Scientist: The target is the bacterial tRNA threonylcarbamoyladenosine biosynthesis protein TsaE.

Target sequence: MKTYLSHSVEETKQIAKDLATTLKGGETLLLEGDLGAGKTHFAKGLAEGLGIDELVTSPTFTLHNIYEGGRLTLNHFDFYRVDNPEDVEMLGLTDYFSTPDGVAAIEWSANVKSLLPRHTRTVTITCGQGGECDNMRKITIDD

Starting minibinder: EVLTIRGRSERTRFELRVIRRSKADGERWFAHAFYEERRPDGSVRVRRQTVLAETLPALIRRALQ

The two are predicted to dock like this:
Amino acid sequence: MKTYLSHSVEETKQIAKDLATTLKGGETLLLEGDLGAGKTHFAKGLAEGLGIDELVTSPTFTLHNIYEGGRLTLNHFDFYRVDNPEDVEMLGLTDYFSTPDGVAAIEWSANVKSLLPRHTRTVTITCGQGGECDNMRKITIDD
Amino acid sequence: EVLTIRGRSERTRFELRVIRRSKADGERWFAHAFYEERRPDGSVRVRRQTVLAETLPALIRRALQ
């Protein structure tokens, strides 16, 4: 488990870029944090670190985006609006949670907890509230 | 439950595989979207995503924006 302090979107993205250099394929990364904590910025940093040149976005109605062209494929999920995990399973999305040529980055994974692979890594992003800077984030990455 | 919607222009092509799920409190609509764009340098960019909506018109708007 490693803990980082981030003072900006760019620092958050850099922490993710550094993590991406260590990924070998098959990883399932659970991005945890409140709405607006920086989960999507972290996913953008992952994509950049993998050499993906597409713009990563997470509209709340998009469940899954597949980003190719980098060292590994990035499968980005956002399950914020999922109210029934059976829909995720029926759609075949679980097939992309752990692929040998890619990495999965899953936002709001609690909504599909019963469907997650056995081996996952959690990235927790918490906002600095009432502190020195509203842009401050604490980022914890477990192994 | 499955419906396929296709469209194309001079530089782009798309396919939506639409899935409707009935629930006690209404319907949920999902689409597996495939997009193909021919770029000026002659290369082809492919994008894939899965979206959801409460109505079919909303689903189509979200998939094609």
């Amino acid at each position: 488990m490693k803990t980082y302090l981030s003072h900006s979107v760019e620092e958050t993205k850099q922490i993710a870029k550094d993590l991406a250099t260590t990924l070998k394929g098959g990883e399932t990364l659970l991005l945890e944090g409140d709405l607006g904590a920086g989960k999507t910025h972290f996913a953008k940093g992952l994509a950049e670190g993998l050499g993906i040149d597409e713009l990563v976005t997470s509209p709340t109605f998009t469940l899954h985006n597949i980003y190719e062209g980098g060292r590994l494929t990035l499968n980005h999920f956002d399950f914020y609006r999922v109210d029934n995990p059976e829909d995720v399973e029926m759609l075949g999305l679980t097939d992309y949670f752990s692929t040998p040529d890619g990495v999965a980055a899953i936002e709001w994974s609690a909504n599909v907890k019963s469907l997650l692979p056995r081996h996952t890594r959690t990235v927790t992003i918490t906002c600095g509230q009432g502190g020195e800077c509203d842009n401050m984030r604490k980022i914890t990455i477990d192994d | 439950e499955v419906l396929t919607i296709r469209g194309r222009s001079e530089r782009t092509r798309f396919e939506l595989r639409v899935i409707r799920r009935s629930k006690a409190d209404g319907e949920r609509w999902f689409a597996h979207a495939f997009y193909e764009e021919r770029r000026p340098d002659g290369s082809v960019r492919v994008r894939r995503q899965t979206v959801l909506a409460e109505t079919l018109p909303a689903l189509i708007r979200r998939a094609l924006q």

All structures and binding effects here are computed predictions, not measurements.

The first design changes binder V to E at position 44, L to V at 52 and E to D at 54. What happens?

Colleague: Only L52 has steady contacts beforehand: it pairs backbones with target F61 and rests against target L63 and R81. These edits are predicted to impair binding greatly. V52 keeps the pairing and touches F61 but loses R81, while binder T50 loses target L93. Valine may be too short, though the edits aren't separated. The starting sequence remains the template, our best design so far.

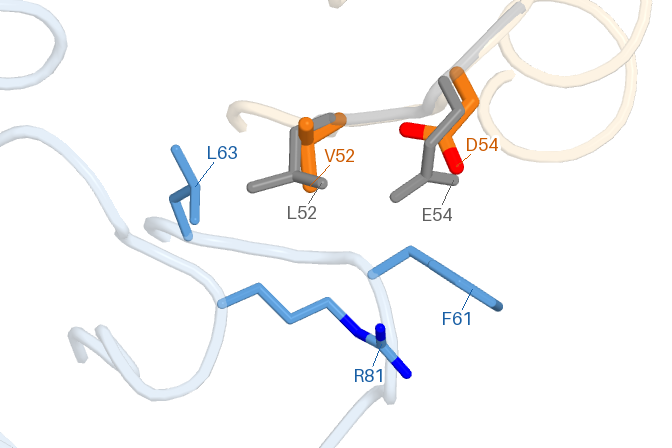
L to V at 52 and E to D at 54, with old side chains gray, new ones orange, and target F61, L63 and R81 blue. Here and below, any dashes link polar atoms that lie close in one sampled model; some don't hold up in repeat predictions, and the text doesn't count them.

Scientist: What about F to I at position 30, R to L at 48 and Q to D at 49?

Colleague: F30 sits against target L63, D87 and L91. R48 pairs backbones with target I66 and forms a salt bridge to target E68, and Q49 touches target N65. Binding is predicted to be severely impaired. No reliable bound arrangement emerges, so lost aromatic packing and charge pairing are only possible causes.

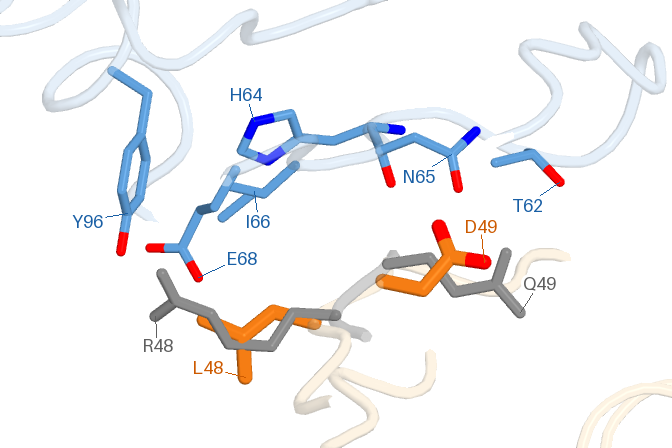
R to L at 48 and Q to D at 49, overlaid on the template's pose near target N65, I66 and E68.

Scientist: And R to A at position 62?

Colleague: R62, on the binder's helix, leans on target F61. Predicted binding is essentially unchanged, so the template stays. Alanine still touches F61, suggesting the long charged side chain is dispensable.

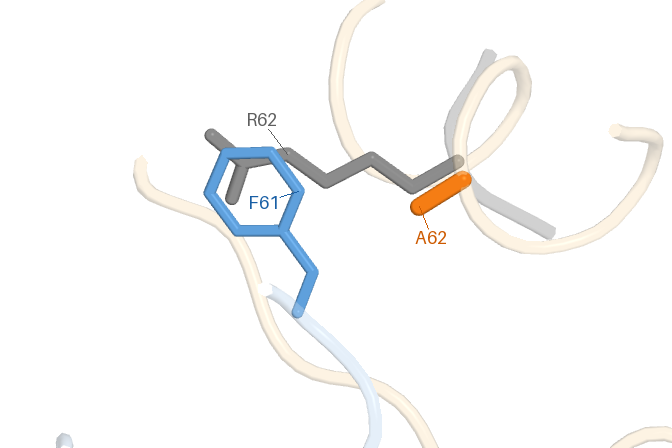
R to A at 62, beside target F61.

Scientist: How do I to M at position 19, Q to E at 49 and V to T at 51 fare?

Colleague: The original strand residues touch target M90, N65 and T62, respectively. The combination is predicted to impair binding sharply. The binder's placement becomes uncertain, leaving no contacts to explain why.

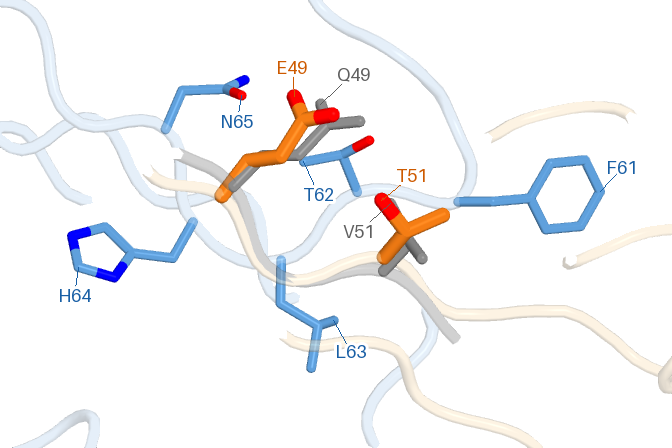
Q to E at 49 and V to T at 51, along target F61 through N65.

Scientist: What does L to I at position 52 do?

Colleague: That leucine, on the binder's fourth strand, contacts target L63 and R81 and bonds to the backbone of target F61. The edit is predicted to improve binding, and this design becomes the template. Isoleucine retains those contacts and adds packing against F61, while binder Q49 gains target T62. Branching nearer the backbone at the same size probably gives a closer fit.

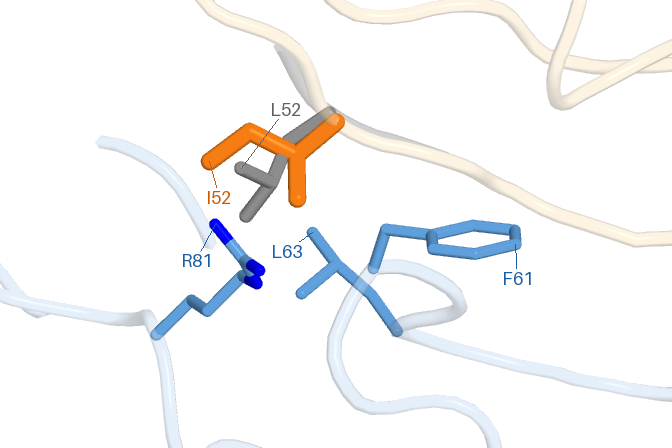
L to I at 52, among target F61, L63 and R81.

Scientist: Next are E to G at position 1, K to R at 23 and V to I at 51.

Colleague: E1 has no lasting contact, loop residue K23 forms a salt bridge with target D87, and V51 touches target T62. Together the edits are predicted to improve binding, and all three enter the template. R23 bridges both target D83 and D87 and lies against target N84. I51 reaches target F61 as well as T62, and G1 stays uninvolved. Arginine's broad charged group and isoleucine's extra carbon could each contribute.

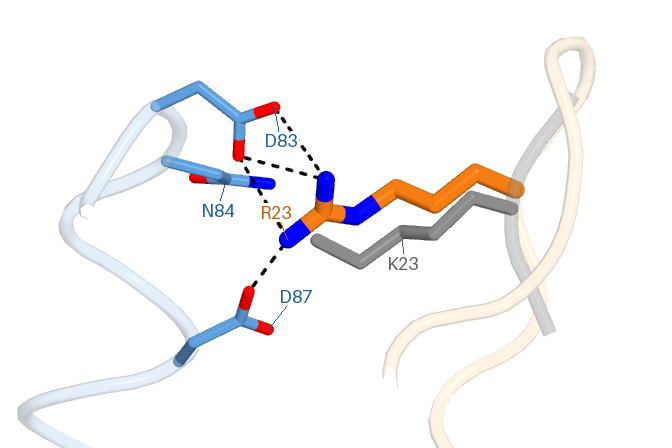
K to R at 23, with target D83, N84 and D87.

Scientist: What about R to W at position 21, R to T at 45 and I to F at 52?

Colleague: R21 pairs its charge with target D87 and touches target M90, R45 rests on target E54, and I52 meets target F61, L63 and R81. This set is predicted to impair binding heavily. W21 trades the salt bridge for a hydrogen bond, and T45 only grazes E54. F52 keeps the same partners, but binder I51 loses F61. Weaker charge attraction or crowding by the ring may be responsible.

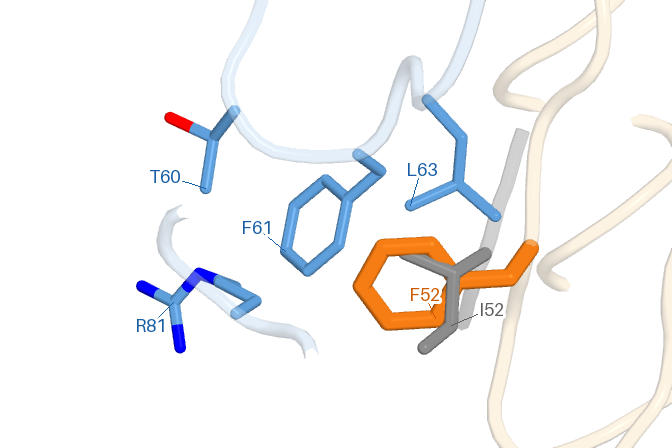
I to F at 52, near target T60, F61, L63 and R81.

Scientist: And R to Q at position 28, F to L at 30 and R to L at 48?

Colleague: R28 and R48 form salt bridges with target D83 and E68, respectively, while F30 covers target L63, D87 and L91. Predicted binding is greatly impaired, with no dependable placement. Removing two positive charges that face acidic residues plausibly hurts, as might losing the ring.

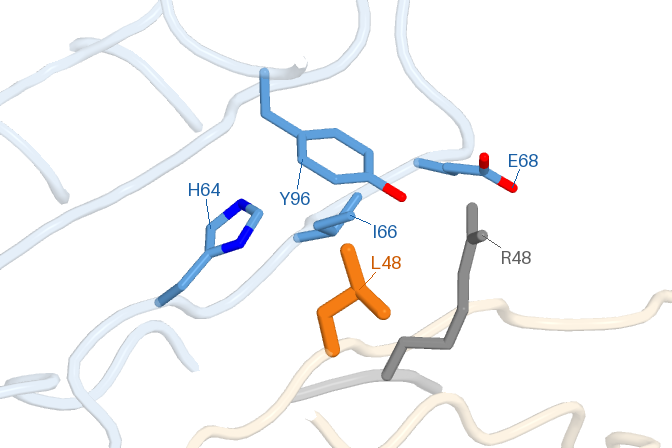
R to L at 48, near target H64, I66, E68 and Y96.

Scientist: Does S to V at position 9 matter?

Colleague: This loop serine has no steady target partner. Predicted binding hardly shifts, and the template keeps serine. Valine finds no partner either, which probably explains it.

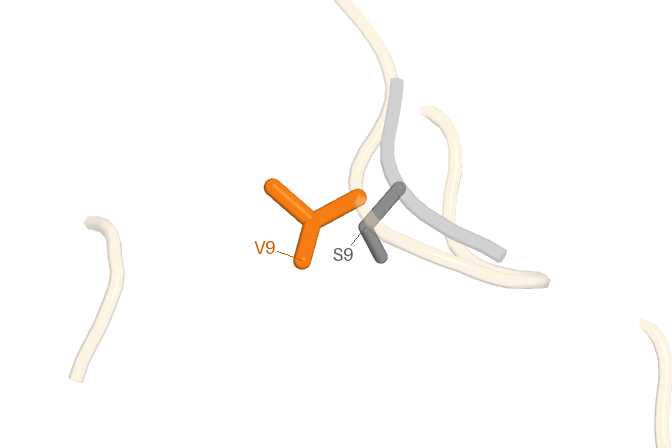
S to V at 9, with no target residue close enough to show.

Scientist: How about R to V at position 48, T to S at 50 and I to Y at 51?

Colleague: All lie on the fourth strand. R48 engages target I66 and E68, T50 pairs backbones with target L63 and H64 and touches target L93, and I51 contacts target F61 and T62. The edits are predicted to impair binding severely. They may disturb the strand's fit, but the modelled complex is too uncertain to tell.

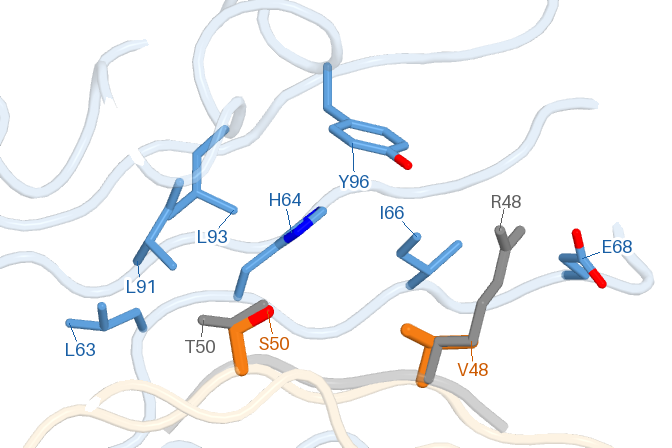
T to S at 50 and R to V at 48, near target L63, H64, I66, E68 and L93.

Scientist: And F to L at position 34?

Colleague: F34, on the third strand, makes no consistent target contact. The edit is predicted to leave binding about level and isn't retained. Leucine also makes none, so this position seems peripheral.

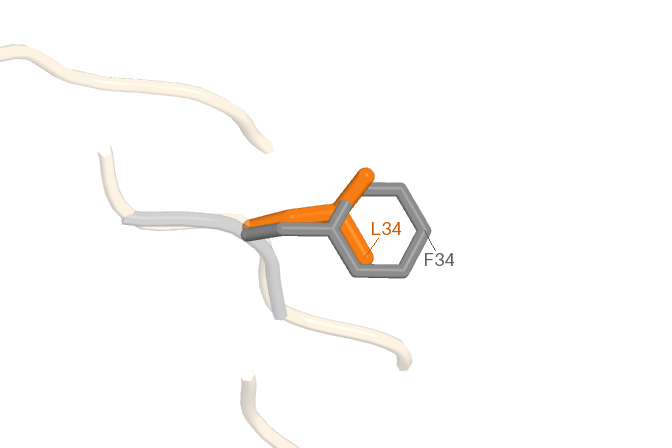
F to L at 34, with no target residue in drawing range.

Scientist: What does T to S at position 50 do alone?

Colleague: Threonine supplies backbone bonds to target L63 and H64, plus contact with target L93. Serine is predicted to impair binding. The backbone bonds survive but the L93 contact disappears, suggesting that threonine's methyl group provides useful nonpolar packing.

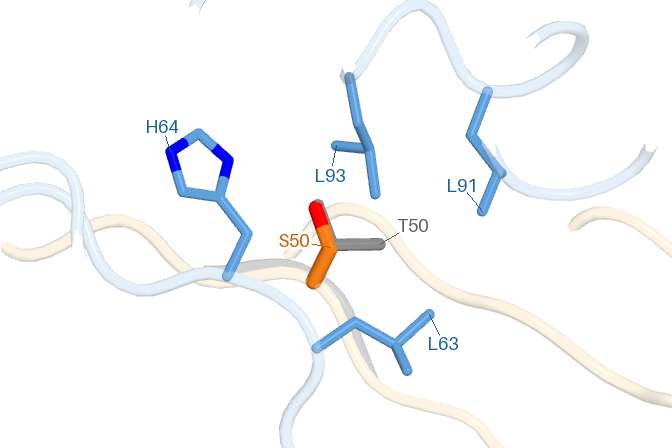
T to S at 50, among target L63, H64, L91 and L93.

Scientist: What about E to L at position 37?

Colleague: This third-strand residue has no regular target partner. No appreciable change in binding is predicted, so the template stands. Leucine also lacks a partner, and a new salt bridge between binder R47 and target E54 brings no evident benefit.

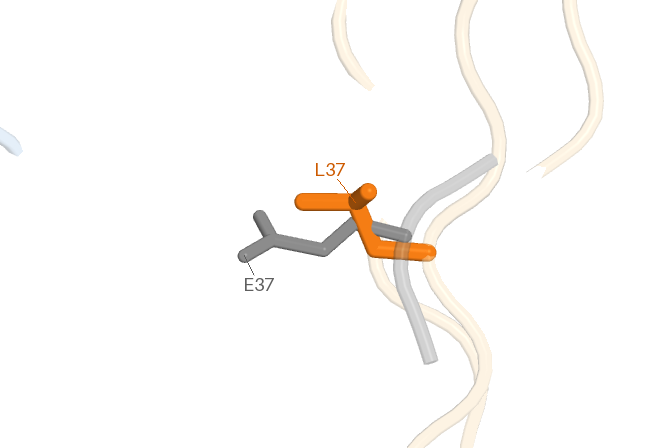
E to L at 37, with no target residue near enough to appear.

Scientist: Now take R to E at position 23, H to W at 32 and I to V at 52.

Colleague: R23 bridges target D83 and D87, H32 touches target L91 and hydrogen-bonds to its backbone, and I52 meets target F61, L63 and R81. Binding is predicted to be strongly impaired. No trustworthy arrangement results. Glutamate could repel the two aspartates, though the other edits may also cost something.

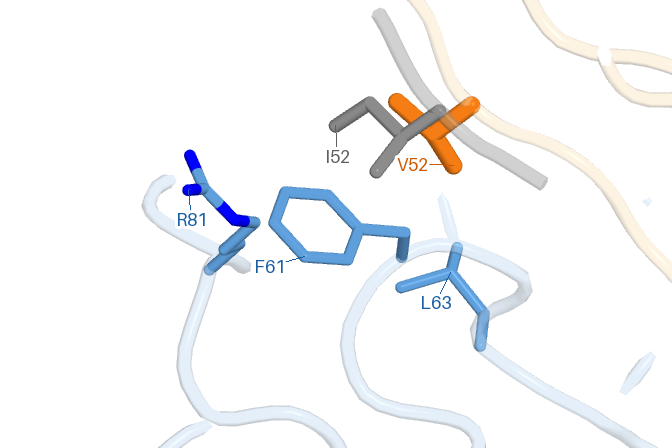
I to V at 52, beside target F61, L63 and R81.

Scientist: What follows from R to N at position 23, R to I at 48 and Q to T at 49?

Colleague: The arginines supply salt bridges to target D83, D87 and E68, and Q49 rests against target N65. These edits are predicted to impair binding. N23 merely brushes target N84, and I48 holds target I66 but loses E68. T49 gains hydrogen bonds to N65 and the backbone of target H64, and binder R45 now bridges target E54. Those gains apparently cannot offset the lost charge pairs.

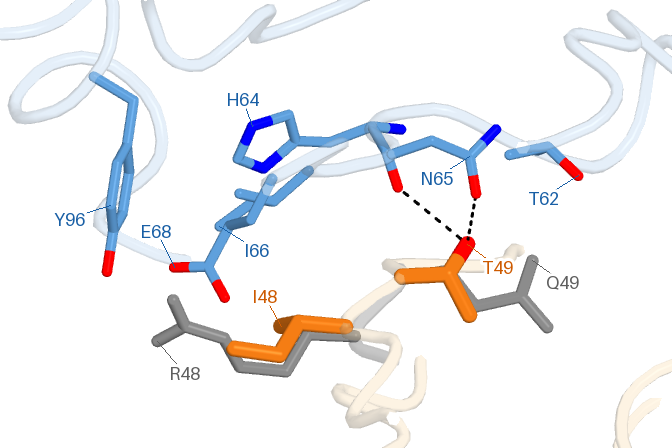
R to I at 48 and Q to T at 49, with target H64, N65, I66 and E68.

Scientist: And F to E at position 30?

Colleague: The ring extends from the third strand onto target L63, D87 and L91. This edit is predicted to impair binding greatly. The binder has no convincing placement, probably because a negative charge suits neither the two leucines nor the aspartate.

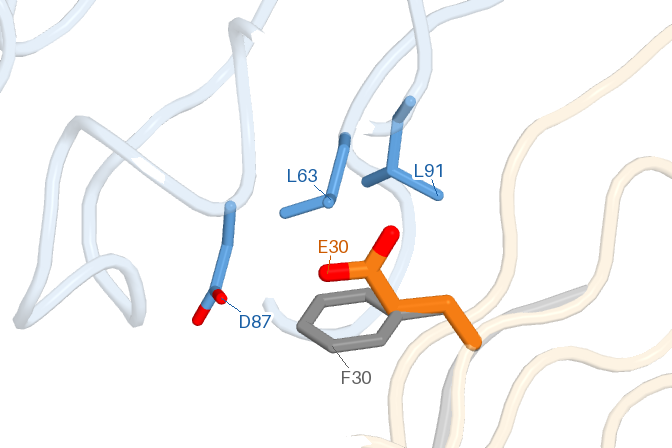
F to E at 30, overlaid on the template's pose beside target L63, D87 and L91.

Scientist: Which design comes out best?

Colleague: The template carrying E to G at position 1, K to R at 23, V to I at 51 and L to I at 52. These edits are predicted to improve binding over the start, and the interface is modelled with confidence.

Final sequence: GVLTIRGRSERTRFELRVIRRSRADGERWFAHAFYEERRPDGSVRVRRQTIIAETLPALIRRALQ

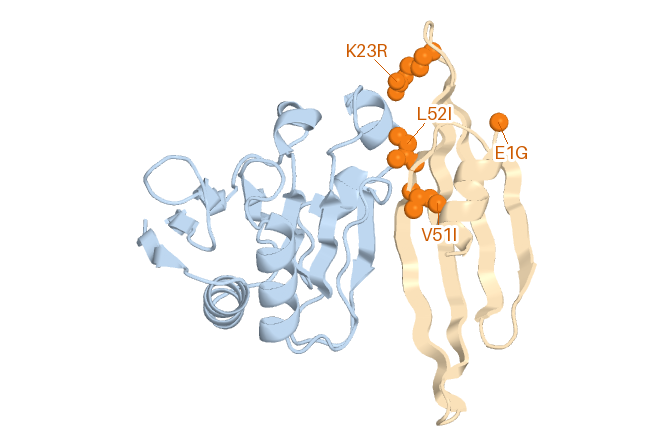
The final complex, with the target pale blue, the binder pale orange and changed side chains as orange spheres.

Scientist: So what does TsaE want from a binder?

Colleague: The predictions favor a strand at binder positions 48 to 52 that pairs with the target backbone from F61 to I66. Single edits support isoleucine at 52 over leucine, threonine at 50 over serine and, on the third strand, phenylalanine at 30 over glutamate. Less directly, combined edits favor isoleucine at 51 and arginines at 21, 23, 28 and 48, facing target D83, D87 and E68.

They argue against putting negative charge near that acidic surface, removing its salt-bridge partners or trimming nonpolar contacts. Valine and phenylalanine at 52 also look risky, though each appears only alongside other edits. The substitutions at binder positions 9, 34, 37 and 62 make little predicted difference.